Editing a nanobody against the siderophore-iron reductase FhuF

The target was the siderophore-iron reductase FhuF from Alphaproteobacteria.

Target sequence: MIAALAPLFRGPLAPYAEALRLQADATARPGSDLTDPDFLTSQMTLFSRRFAQPERRAVASLWMKHHVSAVLTPVLAANLLLGRQMPVALEEIDVLPGPKGIAEALILPQDGTPVSRADPFARFSPLLEGHVAPLVKAVAKASGIAPKVLWSNVGNWFDGLTGEAEAMGAEGVGDARALLALERAPDGTRNPVFAAVRHTAEGRKRRVCCLRYLIPELDLCDTCPLPDPARP

Starting nanobody, numbered sequentially along the chain: QVQLQESGGGLVQPGGSLRLSCAASGFDLISPPHRWYRQAPGEEREFVAFISLFGIRKNYADSVKGRFTISRDNGKNTLYLQMNSLKPEDTAVYFCVARDLGDENSWGQGTQVTVSS

Every structure and binding effect described here was predicted by computation, not measured.

The first mutant, Phe54Asn/Leu101Asp/Gly102Tyr, gave a predicted loss against the starting design, which remained the incumbent. Phe54, in the binder's CDR2 loop, had rested on a largely hydrophobic target patch including Pro12, Leu13, Leu161 and Met168. In CDR3, the backbone of Leu101 had hydrogen-bonded to target His66, while Gly102 only grazed the surface. The mutant could not be placed reliably. Polar asparagine probably suited the patch poorly, but its effect was not isolated.

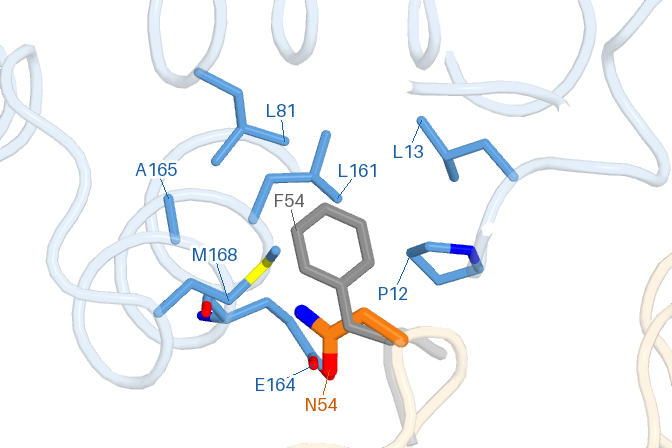
Phe54Asn overlaid on the starting pose, with the old side chain gray, the new one orange, and target residues including Pro12, Leu13 and Leu161 blue. These views use one predicted model apiece and draw its polar contacts as dashes; the discussion ignores those that don't recur across predictions.

Phe54Leu/Leu101Phe/Gly102Trp brought a predicted gain and became the incumbent. Leu54 kept much of the hydrophobic patch and the backbone hydrogen bond to target Glu164. Phe101 lay against target Phe47, Lys100 and Ile102, while Trp102 met target Phe47, Arg50, Phe51 and Lys100 and hydrogen-bonded to the Phe47 backbone. The new rings plausibly suited this surface of aromatic groups and long aliphatic stems, although the credit belonged to the three edits together.

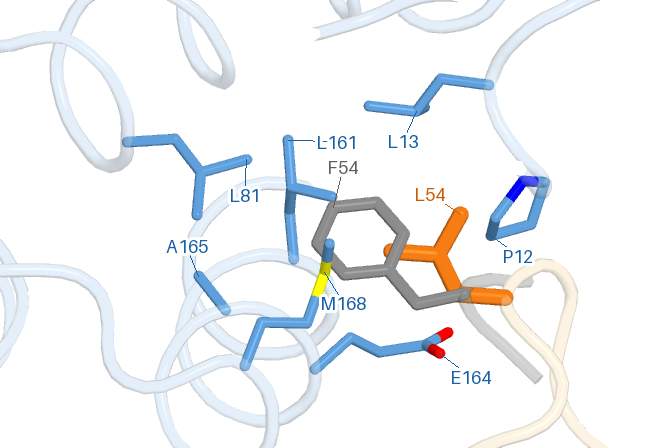
Phe54Leu among target Pro12, Leu13, Leu161, Glu164 and Met168.

With Leu54Ala/Phe101Glu/Asp103Trp, predicted binding was far weaker, and no dependable pose emerged. The edits shortened the hydrophobic side chain in CDR2 and replaced a packed CDR3 ring with a charge. They also removed binder Asp103, which had formed salt bridges with target Lys65 and Arg212. Any of these changes could have been costly.

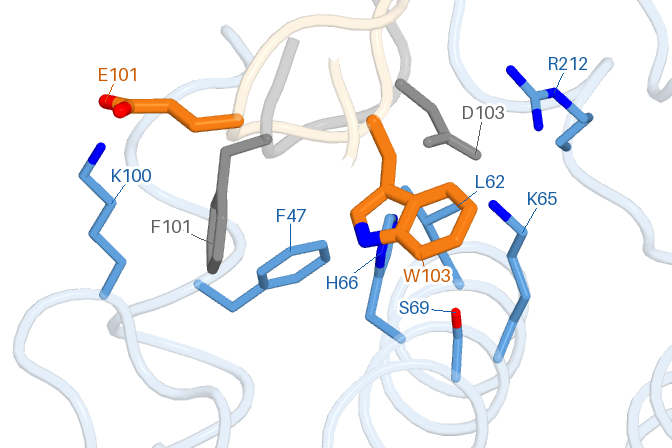
Asp103Trp and Phe101Glu overlaid on the incumbent's pose, near target Phe47, Lys65, Lys100 and Arg212.

The single CDR3 edit Glu104Ile produced a large predicted gain and was carried forward. Glutamate had formed a salt bridge with target Arg50, but had also sat close to the negative charge of target Glu217. Isoleucine packed against both residues and kept the contact with target Phe51. Relief of repulsion, together with nonpolar packing, apparently outweighed the lost salt bridge.

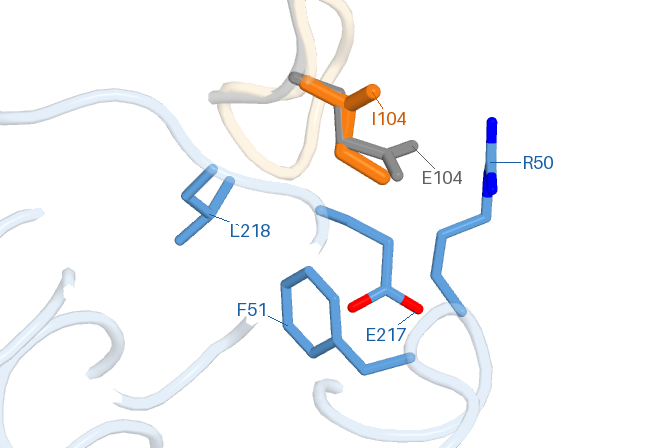
Glu104Ile beside target Arg50, Phe51, Glu217 and Leu218.

Leu54Phe/Phe101Tyr/Trp102Val was expected to be a weaker binder than the new incumbent. Phe54 reached more of its patch, but Tyr101 left target Phe47 and Ile102, and Val102 lacked tryptophan's hydrogen bond and its contact with target Lys100. The salt bridge from binder Arg99 to target Asp222 also disappeared. The CDR3 losses seemed to exceed anything recovered in CDR2.

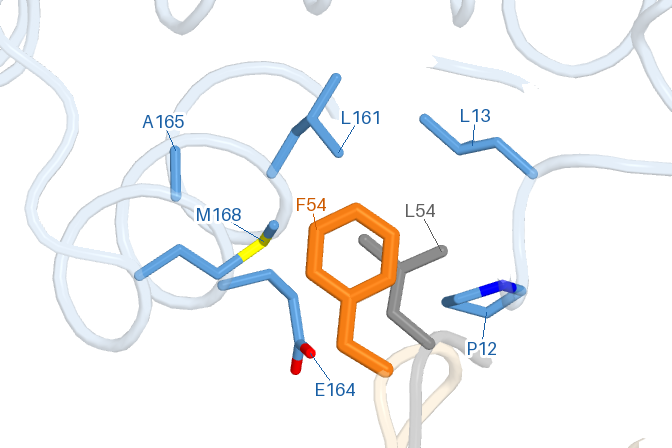
Leu54Phe with target Pro12, Leu13, Leu161, Glu164 and Met168.

Leu29Gln/Phe101Ile led to a predicted loss. Binder position 29, in CDR1, made no lasting contact with either side chain. Ile101 kept the backbone hydrogen bond to target His66 and still touched Lys100, but no longer reached Phe47 or Ile102. Removal of the ring was therefore the likelier cause.

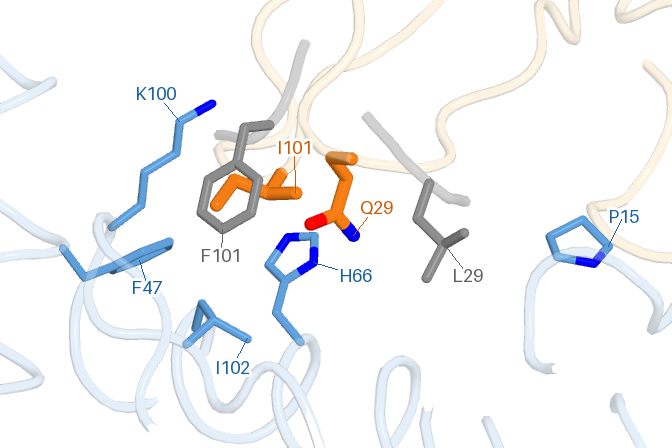
Phe101Ile and Leu29Gln with target Pro15, Phe47, His66, Lys100 and Ile102.

Predicted binding was stronger for Ile56Ala/Asn105Glu, which became the incumbent. In CDR2, Ala56 gave up contacts with target Ala167 and Met168, but its backbone and that of Gly55 now hydrogen-bonded to target Glu164. The smaller side chain may have let the loop settle against that helix. In CDR3, Glu105 exchanged a hydrogen bond to target Asp219 for a contact between like charges. That looked unfavorable, but neither edit was tried alone, and both were retained.

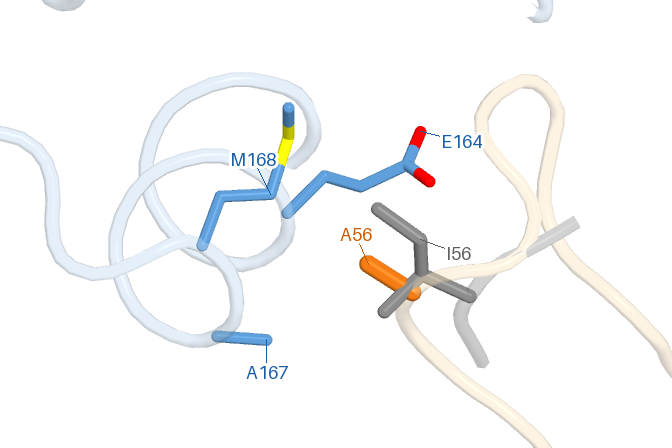
Ile56Ala beside target Glu164, Ala167 and Met168.

Pro33Glu, in CDR1, resulted in a predicted loss. Proline had made no persistent contact, whereas glutamate brought a negative charge near target Asp222. Elsewhere, binder Asp28 gained a salt bridge to target Lys100, but CDR3 lost contacts with target His66. Charge repulsion, or the loss of proline's restraint on the loop, could have been responsible.

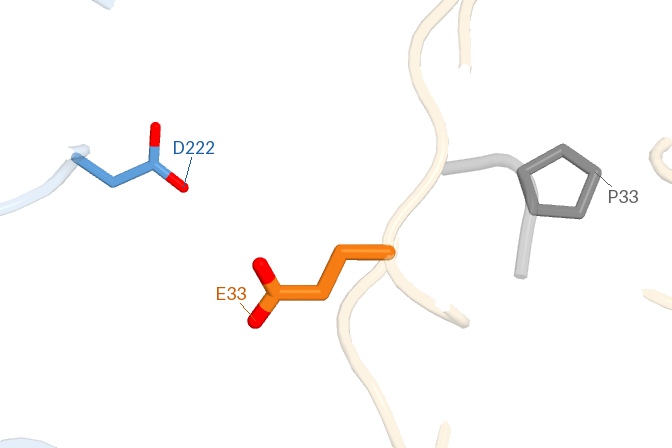
Pro33Glu near target Asp222, with the incumbent overlaid on the mutant's pose.

The Phe101Trp mutant was expected to be a weaker binder. Tryptophan still lay against target Lys100 and Ile102, but lost the packing with Phe47 and the backbone hydrogen bond to His66. This single edit suggested that aromatic character was not enough, and that the site fitted the smaller phenyl ring better.

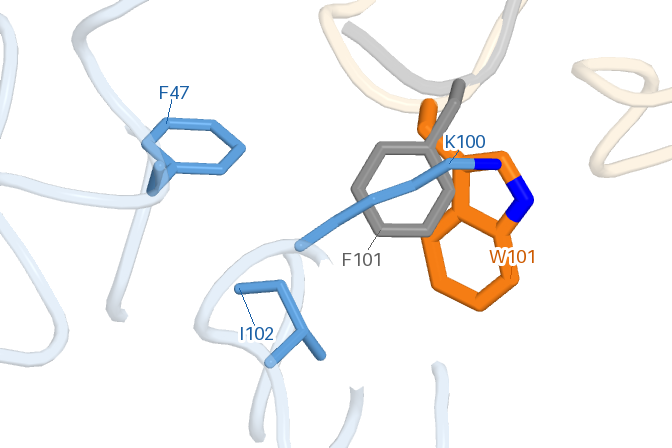
Phe101Trp among target Phe47, Lys100 and Ile102.

Leu29Phe/Ser52Asp/Leu54Pro gave a large predicted loss, and its placement was uncertain. Binder Leu29 had only brushed target Pro15, but Ser52 and the Leu54 backbone had both hydrogen-bonded to target Glu164. Aspartate would set a like charge beside that carboxylate, and proline has no backbone NH to donate, so both CDR2 edits were plausible causes.

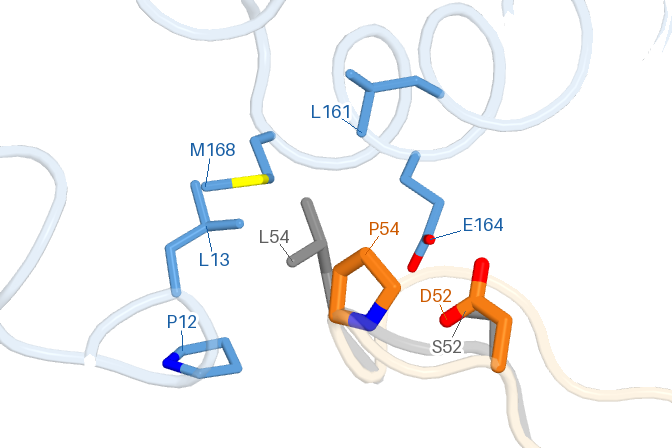
Leu54Pro and Ser52Asp overlaid on the incumbent's pose, with target Pro12, Leu13, Leu161 and Glu164.

For Leu54Gly alone, predicted binding was far weaker. Leucine had nestled against target Pro12, Leu13, Leu161 and Glu164, and without it no trustworthy pose was found. Glycine removes that packing and makes a loop more flexible, which suggested that the side chain at binder position 54 anchored CDR2.

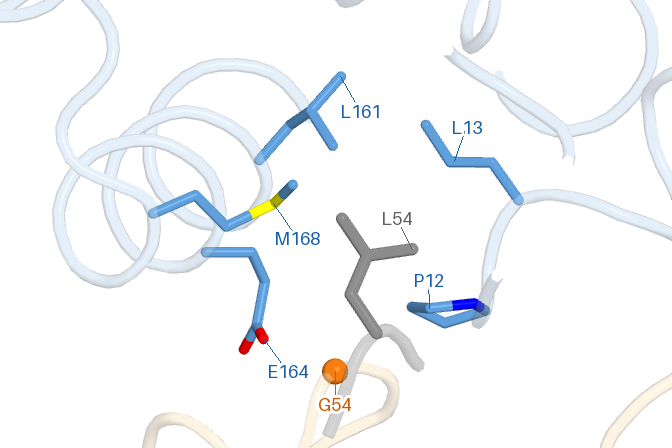
Leu54Gly overlaid on the incumbent's pose, beside target Pro12, Leu13, Leu161 and Glu164.

Arg35His/Phe101Leu/Trp102Phe yielded a predicted loss. In CDR1, His35 did not replace arginine's salt bridge to target Asp222. Leu101 lost contact with target Phe47, and Phe102 kept tryptophan's packing partners but had no ring NH for the hydrogen bond to the Phe47 backbone. Each edit removed an interaction, so the cost could not be assigned to one.

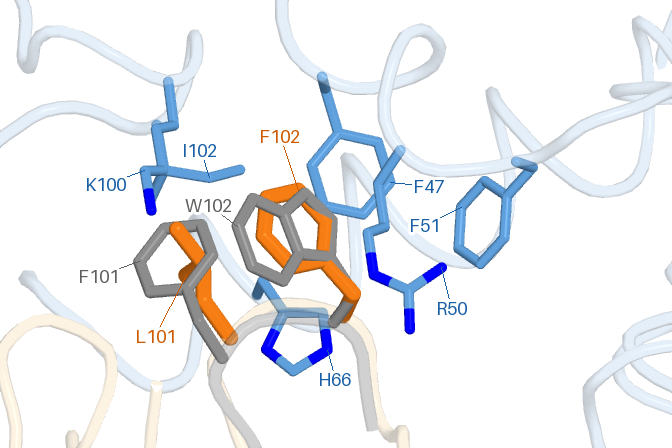
Trp102Phe and Phe101Leu with target Phe47, Arg50, Phe51, Lys100 and Ile102.

Ile104Val left predicted binding essentially unchanged, and the incumbent stayed. Valine kept the contact with target Arg50 and touched Leu218 in place of Phe51 and Glu217, while binder Asp100 gained a salt bridge to Arg50. Either branched, uncharged residue seemed acceptable, consistent with charge having been glutamate's drawback here.

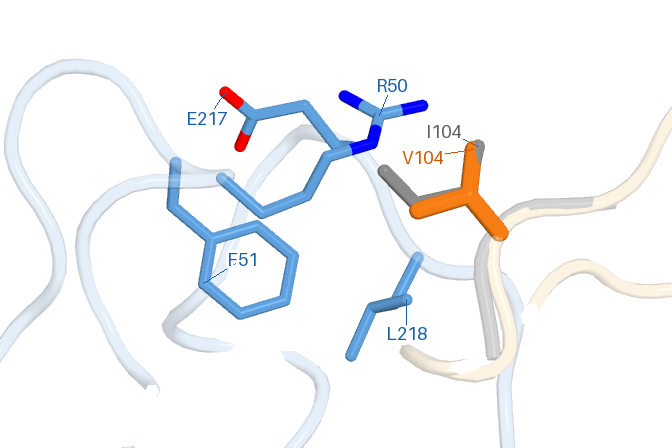
Ile104Val beside target Arg50, Phe51, Glu217 and Leu218.

Leu29Phe/Ile30Leu/Leu53Met was expected to bind about as well as the incumbent and was not adopted. Phe29 found no stable partner, and Leu30 only skimmed target Tyr16, where isoleucine had rested on Pro15, Tyr16 and Ala70. Met53 left target Tyr16 and gained a backbone hydrogen bond to Glu164 as binder Gly55 lost its own. The packing around Tyr16 thus appeared adaptable, unless opposing effects had cancelled.

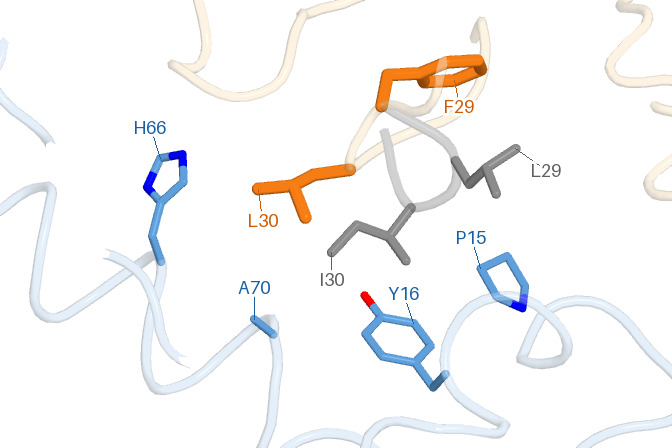
Ile30Leu and Leu29Phe with target Pro15, Tyr16, His66 and Ala70.

Predicted binding was weaker with Phe50Leu/Arg99Tyr/Phe101Tyr. Binder Phe50, in CDR2, had made only glancing contact, and leucine made no steady one. In CDR3, Tyr99 forfeited arginine's salt bridges to target Asp219 and Asp222, while Tyr101 kept the backbone hydrogen bond to target His66 but lost phenylalanine's packing. These two edits offered the likeliest explanation.

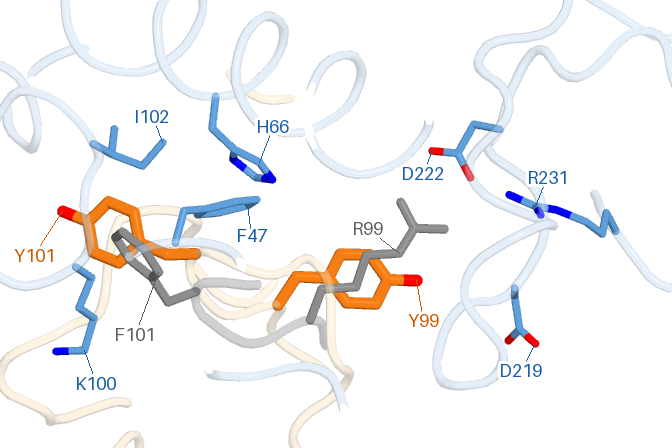
Phe101Tyr and Arg99Tyr with target Phe47, His66, Ile102, Asp219 and Asp222.

Leu54Gly/Gly55Arg caused a large predicted loss and left the pose unresolved. Both binder positions had made backbone hydrogen bonds to target Glu164. Because Leu54Gly alone had behaved similarly, the missing leucine was sufficient explanation. Arginine did not rescue it, and its own effect remained unknown.

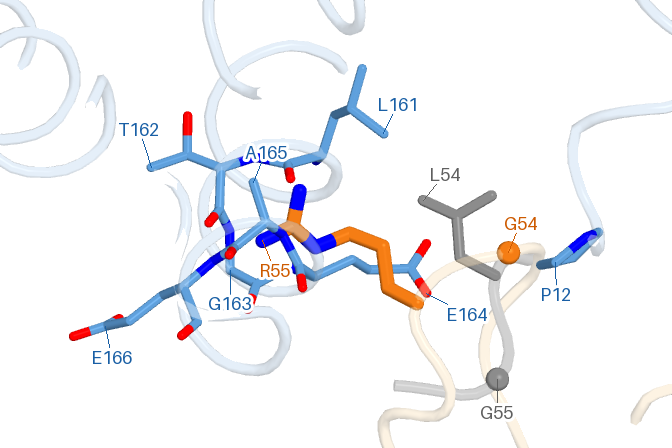
Leu54Gly and Gly55Arg overlaid on the incumbent's pose, near target Pro12, Leu161, Glu164 and Glu166.

The Ser52Val mutant showed a predicted loss. Valine still touched target Glu164 but lacked the hydroxyl that had hydrogen-bonded to it, and binder Ile30 lost contact with target Tyr16 and Ala70. A new backbone hydrogen bond from binder Leu53 to Glu164 evidently did not compensate. A small hydrogen-bond donor seemed the better partner for this carboxylate.

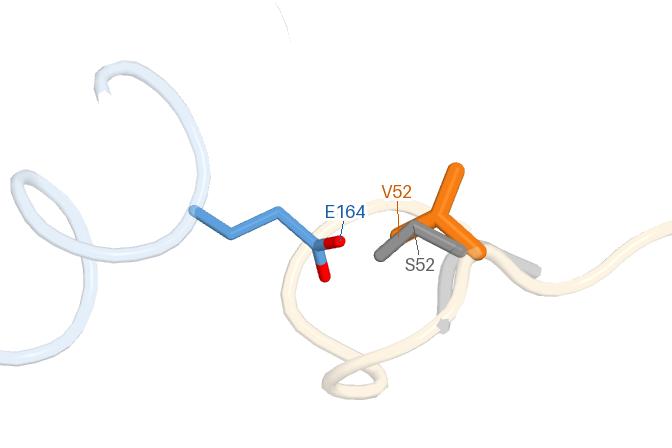
Ser52Val beside target Glu164.

The best design overall was Phe54Leu/Ile56Ala/Leu101Phe/Gly102Trp/Glu104Ile/Asn105Glu. It was expected to be a far stronger binder than the starting nanobody, although its interface was modelled with only moderate confidence.

Final sequence: QVQLQESGGGLVQPGGSLRLSCAASGFDLISPPHRWYRQAPGEEREFVAFISLLGARKNYADSVKGRFTISRDNGKNTLYLQMNSLKPEDTAVYFCVARDFWDIESWGQGTQVTVSS

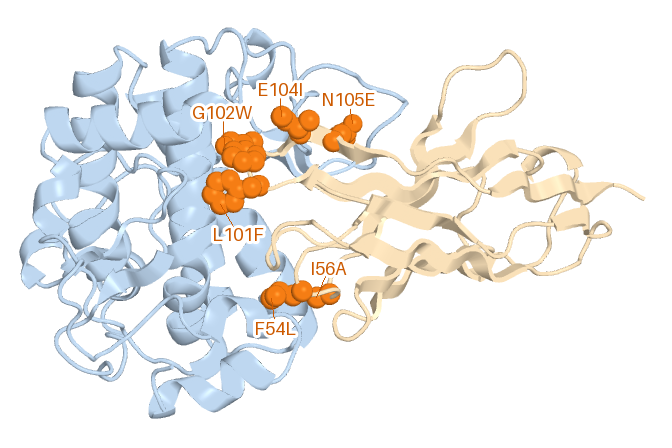
The whole final complex, with the target pale blue, the binder pale orange and the side chains that differ from the start as orange spheres.

The predictions favored a binder that held FhuF mainly through CDR2 and CDR3. In CDR2, they favored a substantial hydrophobic side chain such as leucine at position 54, facing target Pro12, Leu13 and Leu161. Around it, Ser52 and the backbone of residues 54 to 56 supplied hydrogen bonds to target Glu164, perhaps helped by a small residue at 56.

In CDR3, they favored phenylalanine at 101 and tryptophan at 102 around target Phe47, and an uncharged isoleucine or valine at 104. Binder Asp103 paired with target Lys65 and Arg212, and binder Arg35 and Arg99 with the acidic target loop bearing Asp222. These charges appeared worth keeping, although they were replaced only alongside other edits.

Single edits argued against glycine at binder position 54, valine at 52, tryptophan at 101, and glutamate at 33 or 104, where it faced target carboxylates. Combined edits also cast doubt on small or polar residues at 54 and on other replacements for Phe101 or Trp102.